Student: The residue that catches my eye on this target, a C_GCAxxG_C_C family protein from Oscillospiraceae, is a leucine near the end of its first helix, a hydrophobic side chain with charged and polar neighbours. I have the sequences of the target and an 89-residue minibinder.

Target: MNRYEEKARAYFLSGYNCAQAVFLAFAEESGLDKNITLKIASSFGGGMGRLKEVCGALSGGFMAMGLLQGYYDAEDKDAKAAHYDSVHDVGEAFRAEYKTLLCRELLPGQTDEFKRPCIDYVGCAARLVSEKLNLN

Starting binder: GEEEEEEEDEESLELYREMLERLLELLENGASNSELEEVLEEFEAVFEENYPDSYYYEVIEVFIALVEFGDKDVLREVVRQQLAFVFDQ

Predicted structure:
């Protein structure tokens, strides 16, 4: 049982979008203000505001990776490379599970209806991030 | 076929509503983890037996995890939101 996975799924069920749900599950322990957390992630639901591009659950996971272990020094090329490698690894693991990163491909035939399969994508993204960051 | 699927969907949805109402009552009355687990495990068994492919069966597992982690405030809010979104819309 993975606490981050189940907390993210619970936040999704509470009505947060998929990006908000995943990001909040990690950010709540960081000290970042909850409203700031939710606002930052809000644009990425619906595969980036209904463009149905990158899965919002994965975007929320990448935000969590940035918040907790991201680089910030523009001159530190090694930190940038290491961070991108970690993000890339998580993205590839998600793709290995679901064959795609794209909302429109994860939800074929869906328009704007209730997105029940997204609870699985939210859970998976949170689990993959927690494992990559060595969190319980 | 299709009529049977719609009937099972309606039955599982009504069972889920019953669970949510019982959980909300318990949560608002300060029920123990054991009391919440007992209700959740009762409905888990019914869903496993009768509606094992139901979306609501997966949701029950999330609720069980919330109780195990001690996140009863989160569970109360999820139960309230599910009742509001699923049944009052």
């Amino acid at each position: 049982m993975n606490r981050y996975e189940e907390k993210a799924r619970a936040y999704f069920l509470s009505g947060y979008n998929c990006a908000q749900a995943v990001f909040l599950a990690f950010a709540e322990e960081s000290g970042l203000d909850k409203n700031i957390t939710l606002k930052i992630a809000s644009s990425f639901g619906g595969g980036m505001g209904r463009l149905k591009e990158v899965c919002g659950a994965l975007s929320g996971g990448f935000m969590a990776m940035g918040l907790l272990q991201g680089y910030y020094d523009a001159e530190d090329k090694d930190a940038k490379a290491a961070h991108y490698d970690s993000v890339h690894d998580v993205g590839e693991a998600f793709r290995a599970e679901y064959k795609t990163l794209l909302c429109r491909e994860l939800l074929p035939g869906q328009t704007d209806e209730f997105k029940r399969p997204c609870i699985d994508y939210v859970g998976c993204a949170a689990r993959l991030v927690s494992e990559k960051l060595n969190l319980n | 076929g299709e009529e049977e699927e719609e009937e099972e969907d309606e039955e599982s949805l009504e069972l889920y509503r019953e669970m949510l109402e019982r959980l909300l009552e318990l949560l608002e009355n300060g029920a123990s983890n054991s009391e919440l687990e007992e209700v959740l495990e009762e409905f888990e068994a019914v869903f496993e037996e009768n509606y094992p492919d139901s979306y609501y069966y997966e949701v029950i597992e999330v609720f069980i995890a919330l109780v195990e982690f001690g996140d009863k405030d989160v569970l109360r809010e999820v139960v309230r939101q599910q009742l509001a979104f699923v049944f009052d819309q």

Tutor: That leucine is the target's L13. The binder lays its third and fourth helices over this region, also reaching the target's N-terminus and R116. All structures and binding changes here come from computation, with nothing measured at the bench.

Student: Round one makes V62I, in the binder's third helix. What happens?

Tutor: It is predicted to strengthen binding and becomes the running best. Valine lies against the target's R9, A10 and L13, while isoleucine keeps R9 and A10. Its extra carbon may fill this shallow surface better, but the contacts don't explain the gain, especially as the binder also loses a hydrogen bond to R116 and a salt bridge to K7.

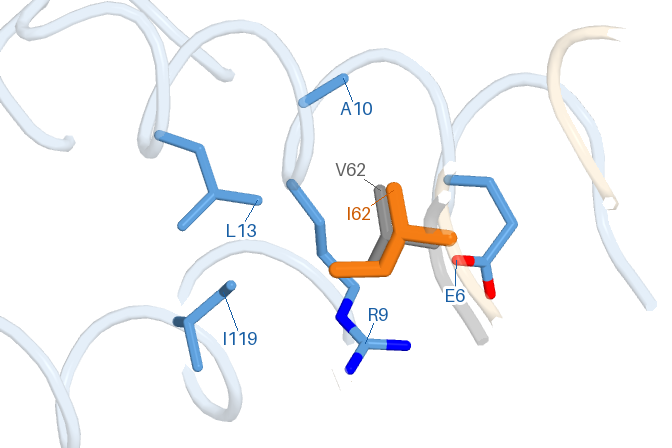
V62I near the target's E6, R9, A10, L13 and I119, with the old side chain gray, the new one orange and target residues blue. Each close-up shows one of several predicted models, with close polar atoms joined by dashes; the text counts only contacts that most of the models share.

Student: Round two pairs D71E, in the loop between those helices, with F85Q in the fourth helix.

Tutor: Together they are predicted to strengthen binding, and both carry forward. The aspartate has a salt bridge only to the target's R3 at this stage, whereas the longer glutamate reaches both R3 and K7. The binder's F85 has no consistent partner, and glutamine just grazes the target's L13, S14 and G15. The added salt bridge is a plausible cause, but neither edit is tested alone.

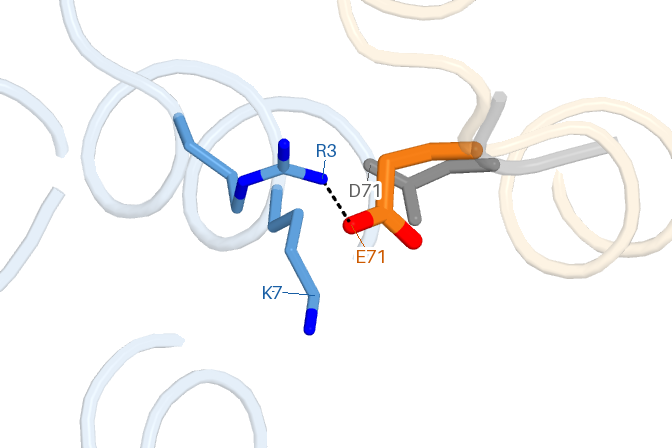
D71E with the target's R3 and K7.

Student: What about E77L, in the fourth helix, for round three?

Tutor: Predicted binding stays about level, so the running best keeps E77. Glutamate hydrogen-bonds to the target's Y16 and pairs with its K34. Leucine gives up both and rests against the target's Y11 and S14 instead. The new nonpolar contact may roughly repay the lost polar ones.

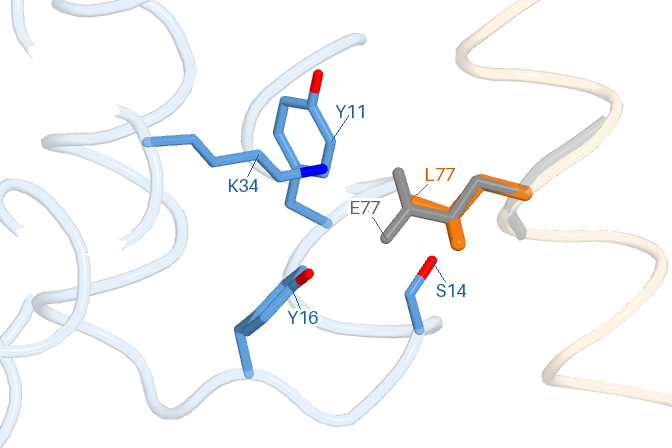
E77L among the target's Y11, S14, Y16 and K34.

Student: Round four reverses a charge in the third helix with E58K.

Tutor: This edit is predicted to strengthen binding, and it joins the running best. Glutamate forms a salt bridge with the target's R9 but also sits near its negatively charged D120. Lysine pairs with D120, so a likely repulsion becomes an attraction. The binder's Y56 also regains its hydrogen bond to the target's R116, and I62 reaches the target's I119.

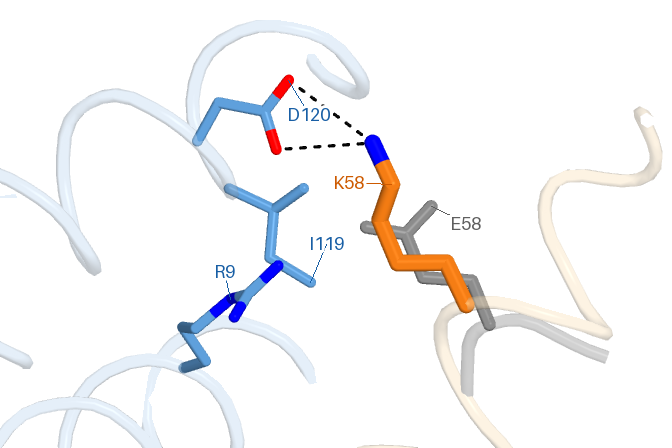
E58K beside the target's R9, I119 and D120.

Student: In round five, how does Y55W fare in the same helix?

Tutor: It makes little difference to predicted binding, and tyrosine stays. Both rings lie against the target's L13, R116 and I119, although with tryptophan the neighbouring binder residue Y56 loses its hydrogen bond. An aromatic face suits these hydrophobic side chains and the stem of an arginine, and tyrosine seems large enough already.

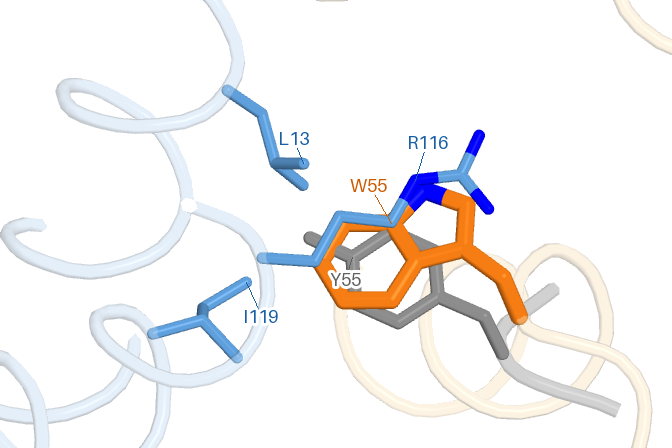
Y55W with the target's L13, R116 and I119.

Student: Round six is Q82M, in the fourth helix.

Tutor: Methionine is predicted to weaken binding and is dropped. Glutamine both touches the target's L13 and hydrogen-bonds to its backbone. Methionine touches L13 and S14 but has no amide to supply that bond. Backbone carbonyls at the end of a helix often lack partners, so this loss probably matters, though several other contacts shift too.

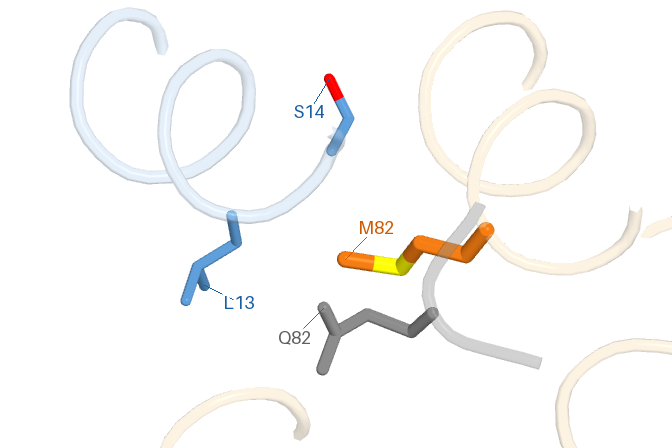
Q82M next to the target's L13 and S14.

Student: And E71P, in the binder's loop, in round seven?

Tutor: It is predicted to weaken binding sharply, so E71 remains. The complex can no longer be modelled with confidence, which leaves no new contacts to read. Proline cannot make glutamate's salt bridges to the target's R3 and K7, and its ring restricts the loop's backbone. Either could be responsible.

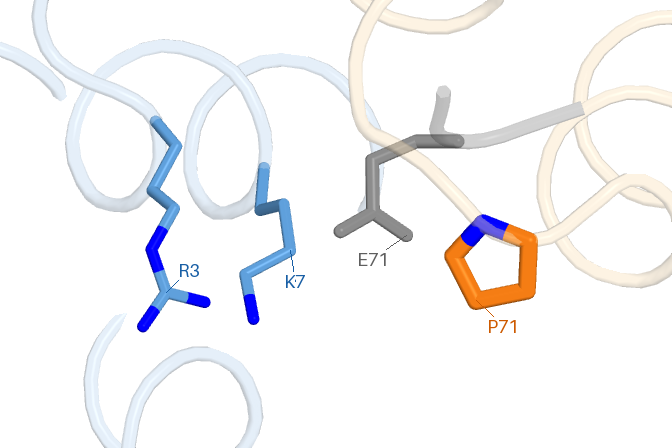
E71P and the target's R3 and K7.

Student: Round eight puts Q81K into the fourth helix.

Tutor: The prediction for binding is essentially unchanged, and the edit is left behind. Glutamine and lysine each lean on the target's S14, and the new positive charge finds no acidic partner. Swapping one long polar side chain for another apparently offers the target nothing new.

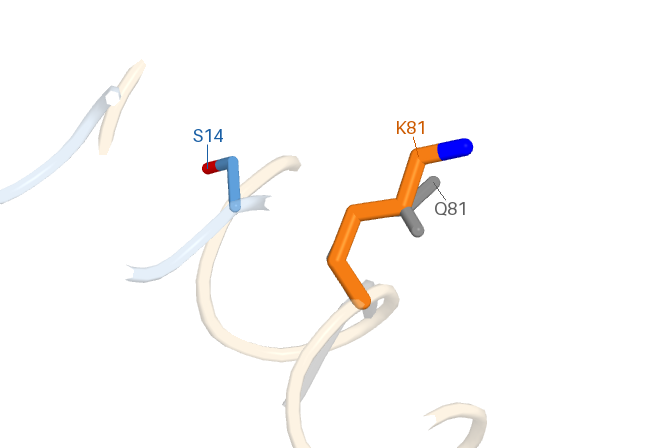
Q81K beside the target's S14.

Student: What does A65P do to the third helix in round nine?

Tutor: Binding is predicted to weaken greatly, and the running best keeps alanine. Alanine nestles against the target's M1 and E6, while proline retains only E6. Further along the binder's helix, Y55 comes away from the target's L13. Proline lacks the backbone hydrogen a helix needs, so it may distort the scaffold that holds several contacts in place.

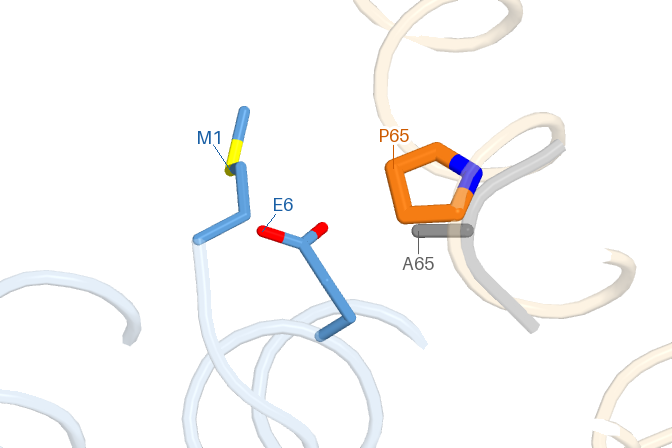
A65P with the target's M1 and E6.

Student: Round ten adds a hydroxyl near the end of that helix, with F69Y.

Tutor: Predicted binding hardly moves, so phenylalanine stays. It covers the target's M1, N2 and R3, whereas tyrosine covers N2 and R3 and gains no hydrogen bond. This edge of the site seems to tolerate a hydroxyl without having a use for it.

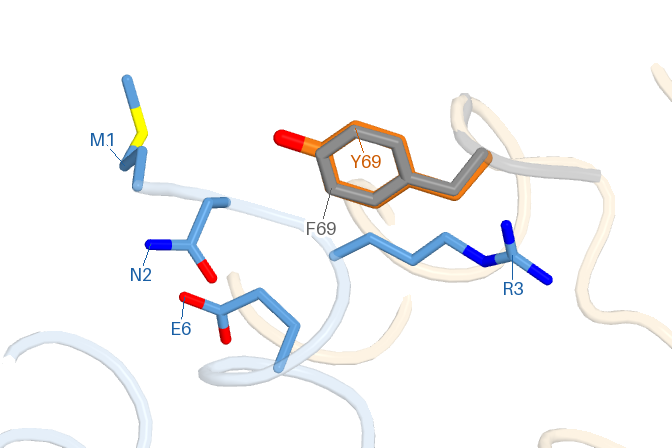
F69Y near the target's M1, N2, R3 and E6.

Student: Round eleven makes V78I, in the fourth helix.

Tutor: That is predicted to weaken binding severely, and it is discarded. Valine fits against the target's A10 and L13. Isoleucine keeps only L13, and the binder's L66 loses touch with the target's K7. Losing contacts on adding a carbon suggests crowding, with the larger side chain perhaps propping the helices apart.

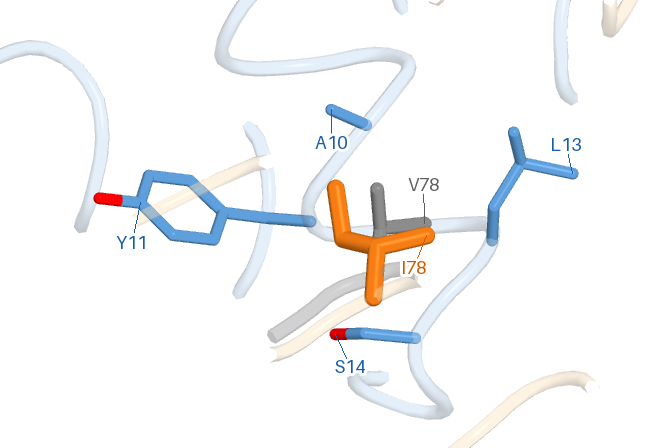
V78I facing the target's A10, Y11, L13 and S14.

Student: How about Q81G, in the same helix, for round twelve?

Tutor: Glycine is predicted to strengthen binding and enters the running best. Where glutamine rests on the target's S14, glycine only skims L13 and S14. Meanwhile the binder's E77 picks up packing and a hydrogen bond with the target's Y16, and L66 reaches the target's E6. Glycine usually costs a helix some stability, but here removing a long side chain may let the surfaces settle closer. That would also fit lysine bringing no gain.

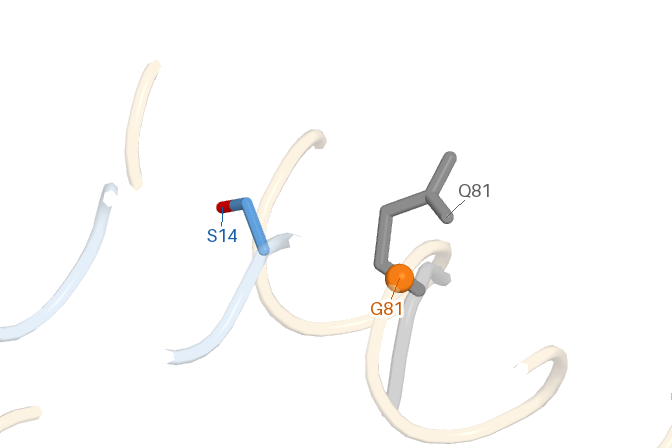
Q81G beside the target's S14.

Student: Round thirteen combines K58R in the third helix with E77K in the fourth.

Tutor: The pair is predicted to weaken binding by a wide margin, and neither is kept. Arginine preserves the salt bridge to the target's D120. Lysine at 77 touches the target's Y11, S14 and Y16, but loses the hydrogen bond to Y16 and sets a positive charge beside K34, glutamate's former partner. Since neutral leucine is tolerated there, repulsion is a reasonable suspect, although the two edits cannot be separated.

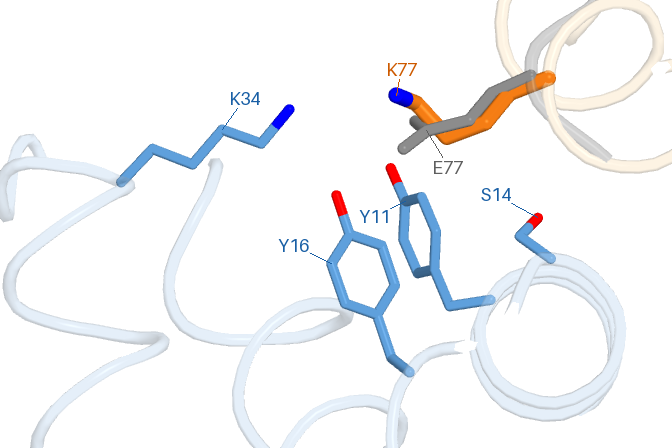
E77K among the target's Y11, S14, Y16 and K34.

Student: Round fourteen tries V78A in the fourth helix.

Tutor: Here the edit is predicted to strengthen binding, giving a new running best. Alanine keeps valine's contact with the target's A10 and the backbone hydrogen bond to S14, but lets go of L13. The binder's I62 and F63 now meet L13, and its E77 meets S14, though Q85 loses a hydrogen bond. Taken with the isoleucine result, this suggests a tight spot where a small residue lets its neighbours close in.

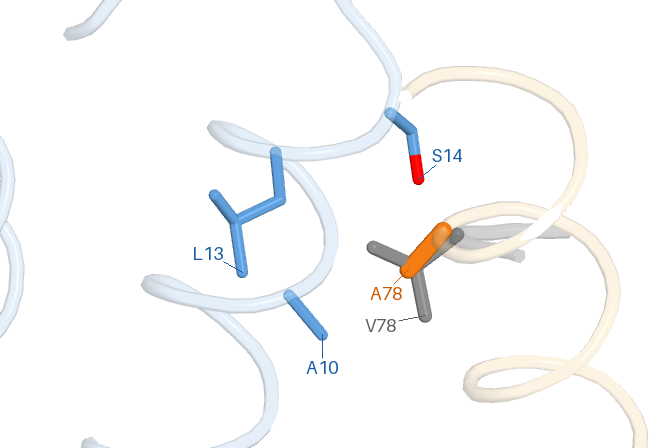
V78A facing the target's A10, L13 and S14.

Student: What comes of R76L, also in that helix, in round fifteen?

Tutor: Binding is predicted to be much the same, and arginine is retained. Neither side chain has a lasting contact with the target, which probably explains the indifference. The binder's F63 slips off the target's L13 without evident cost.

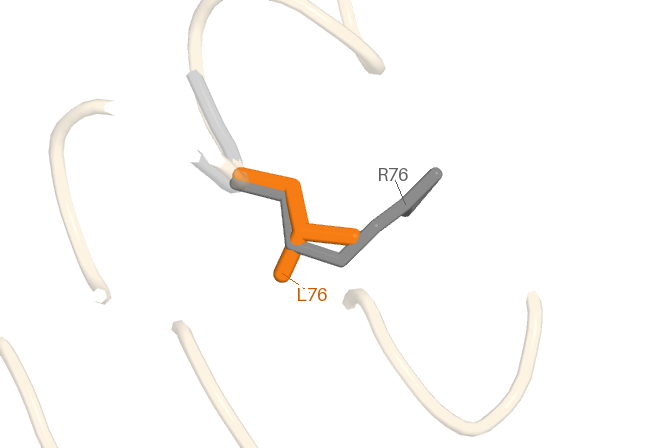
R76L, with no target residue close enough to be drawn.

Student: Round sixteen is F69L, in the third helix.

Tutor: There is no clear change in predicted binding, so F69 stays. Phenylalanine now spans the target's M1, N2, R3 and E6, and leucine holds all but N2. With tyrosine tolerated too, the position appears to accept a sizeable hydrophobic group, aromatic or not.

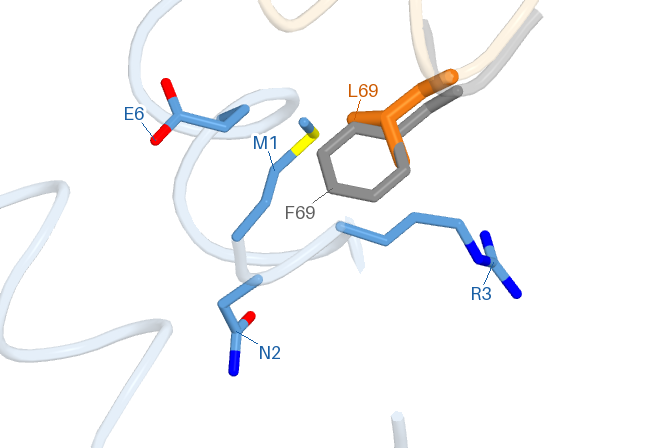
F69L near the target's M1, N2, R3 and E6.

Student: Round seventeen makes Y55Q and A65K, both in the third helix.

Tutor: These are predicted to weaken binding considerably, and both are rejected. Glutamine keeps none of tyrosine's contacts with the target's L13, R116 and I119. Lysine gains a salt bridge to the target's E6 but loses alanine's contact with M1. The binder's Y56, I62 and F63 each lose a contact as well. Removing the ring may loosen that end of the interface, or lysine may be too bulky. The pair can't tell us which, but the new salt bridge doesn't compensate.

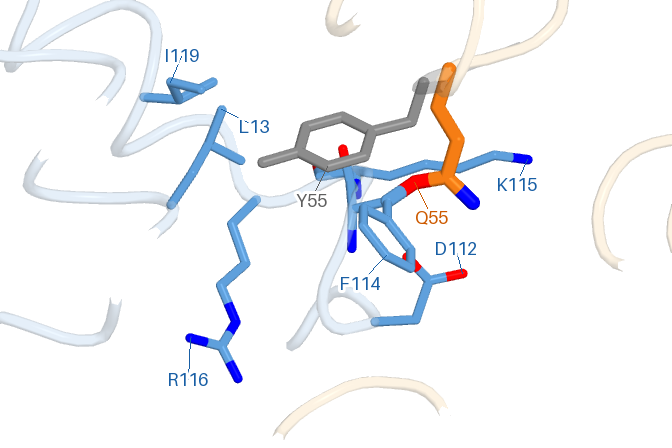
Y55Q with the target's L13, D112, F114, K115, R116 and I119.

Student: So which design comes out best overall?

Tutor: The one from round fourteen, carrying E58K, V62I, D71E, V78A, Q81G and F85Q. Its interface is modelled confidently, and it is predicted to bind far more strongly than the starting design.

Final binder: GEEEEEEEDEESLELYREMLERLLELLENGASNSELEEVLEEFEAVFEENYPDSYYYKVIEIFIALVEFGEKDVLREAVRGQLAQVFDQ

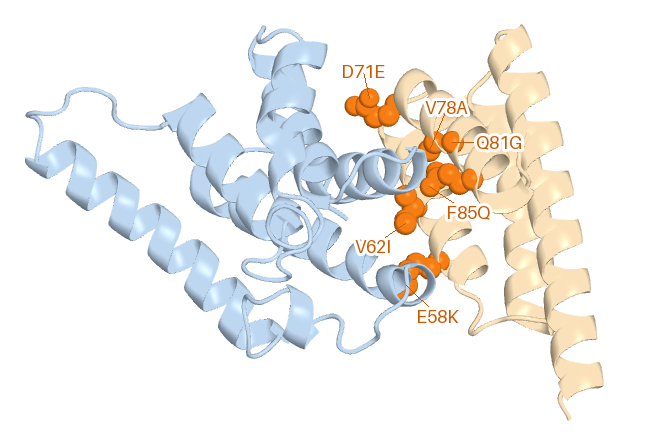
The whole final complex, with the target pale blue, the binder pale orange and side chains that differ from the start as orange spheres.

Student: What does this target want from a binder?

Tutor: The predictions favor a hydrophobic cover over the target's L13, built from the binder's V59, I62, F63 and an aromatic ring at 55 that also reaches R116 and I119. They favor small residues at binder positions 78 and 81, opposite the target's A10 and S14, and glutamine at 82 to bond with the backbone of L13. Over the target's N-terminus, alanine at 65 and a sizeable hydrophobic residue at 69 serve well.

Around that core, they favor matched charges: the binder's K58 facing D120, and its E71 facing R3 and K7. Glutamate at 77 complements the target's Y16 and K34, though leucine does about as well.

They argue against proline at 65 or 71, extra bulk at 78 and giving up the hydrogen bond at 82. Less certainly, because the evidence comes from paired edits, they also discourage a positive charge beside the target's K34 and removing the ring at 55.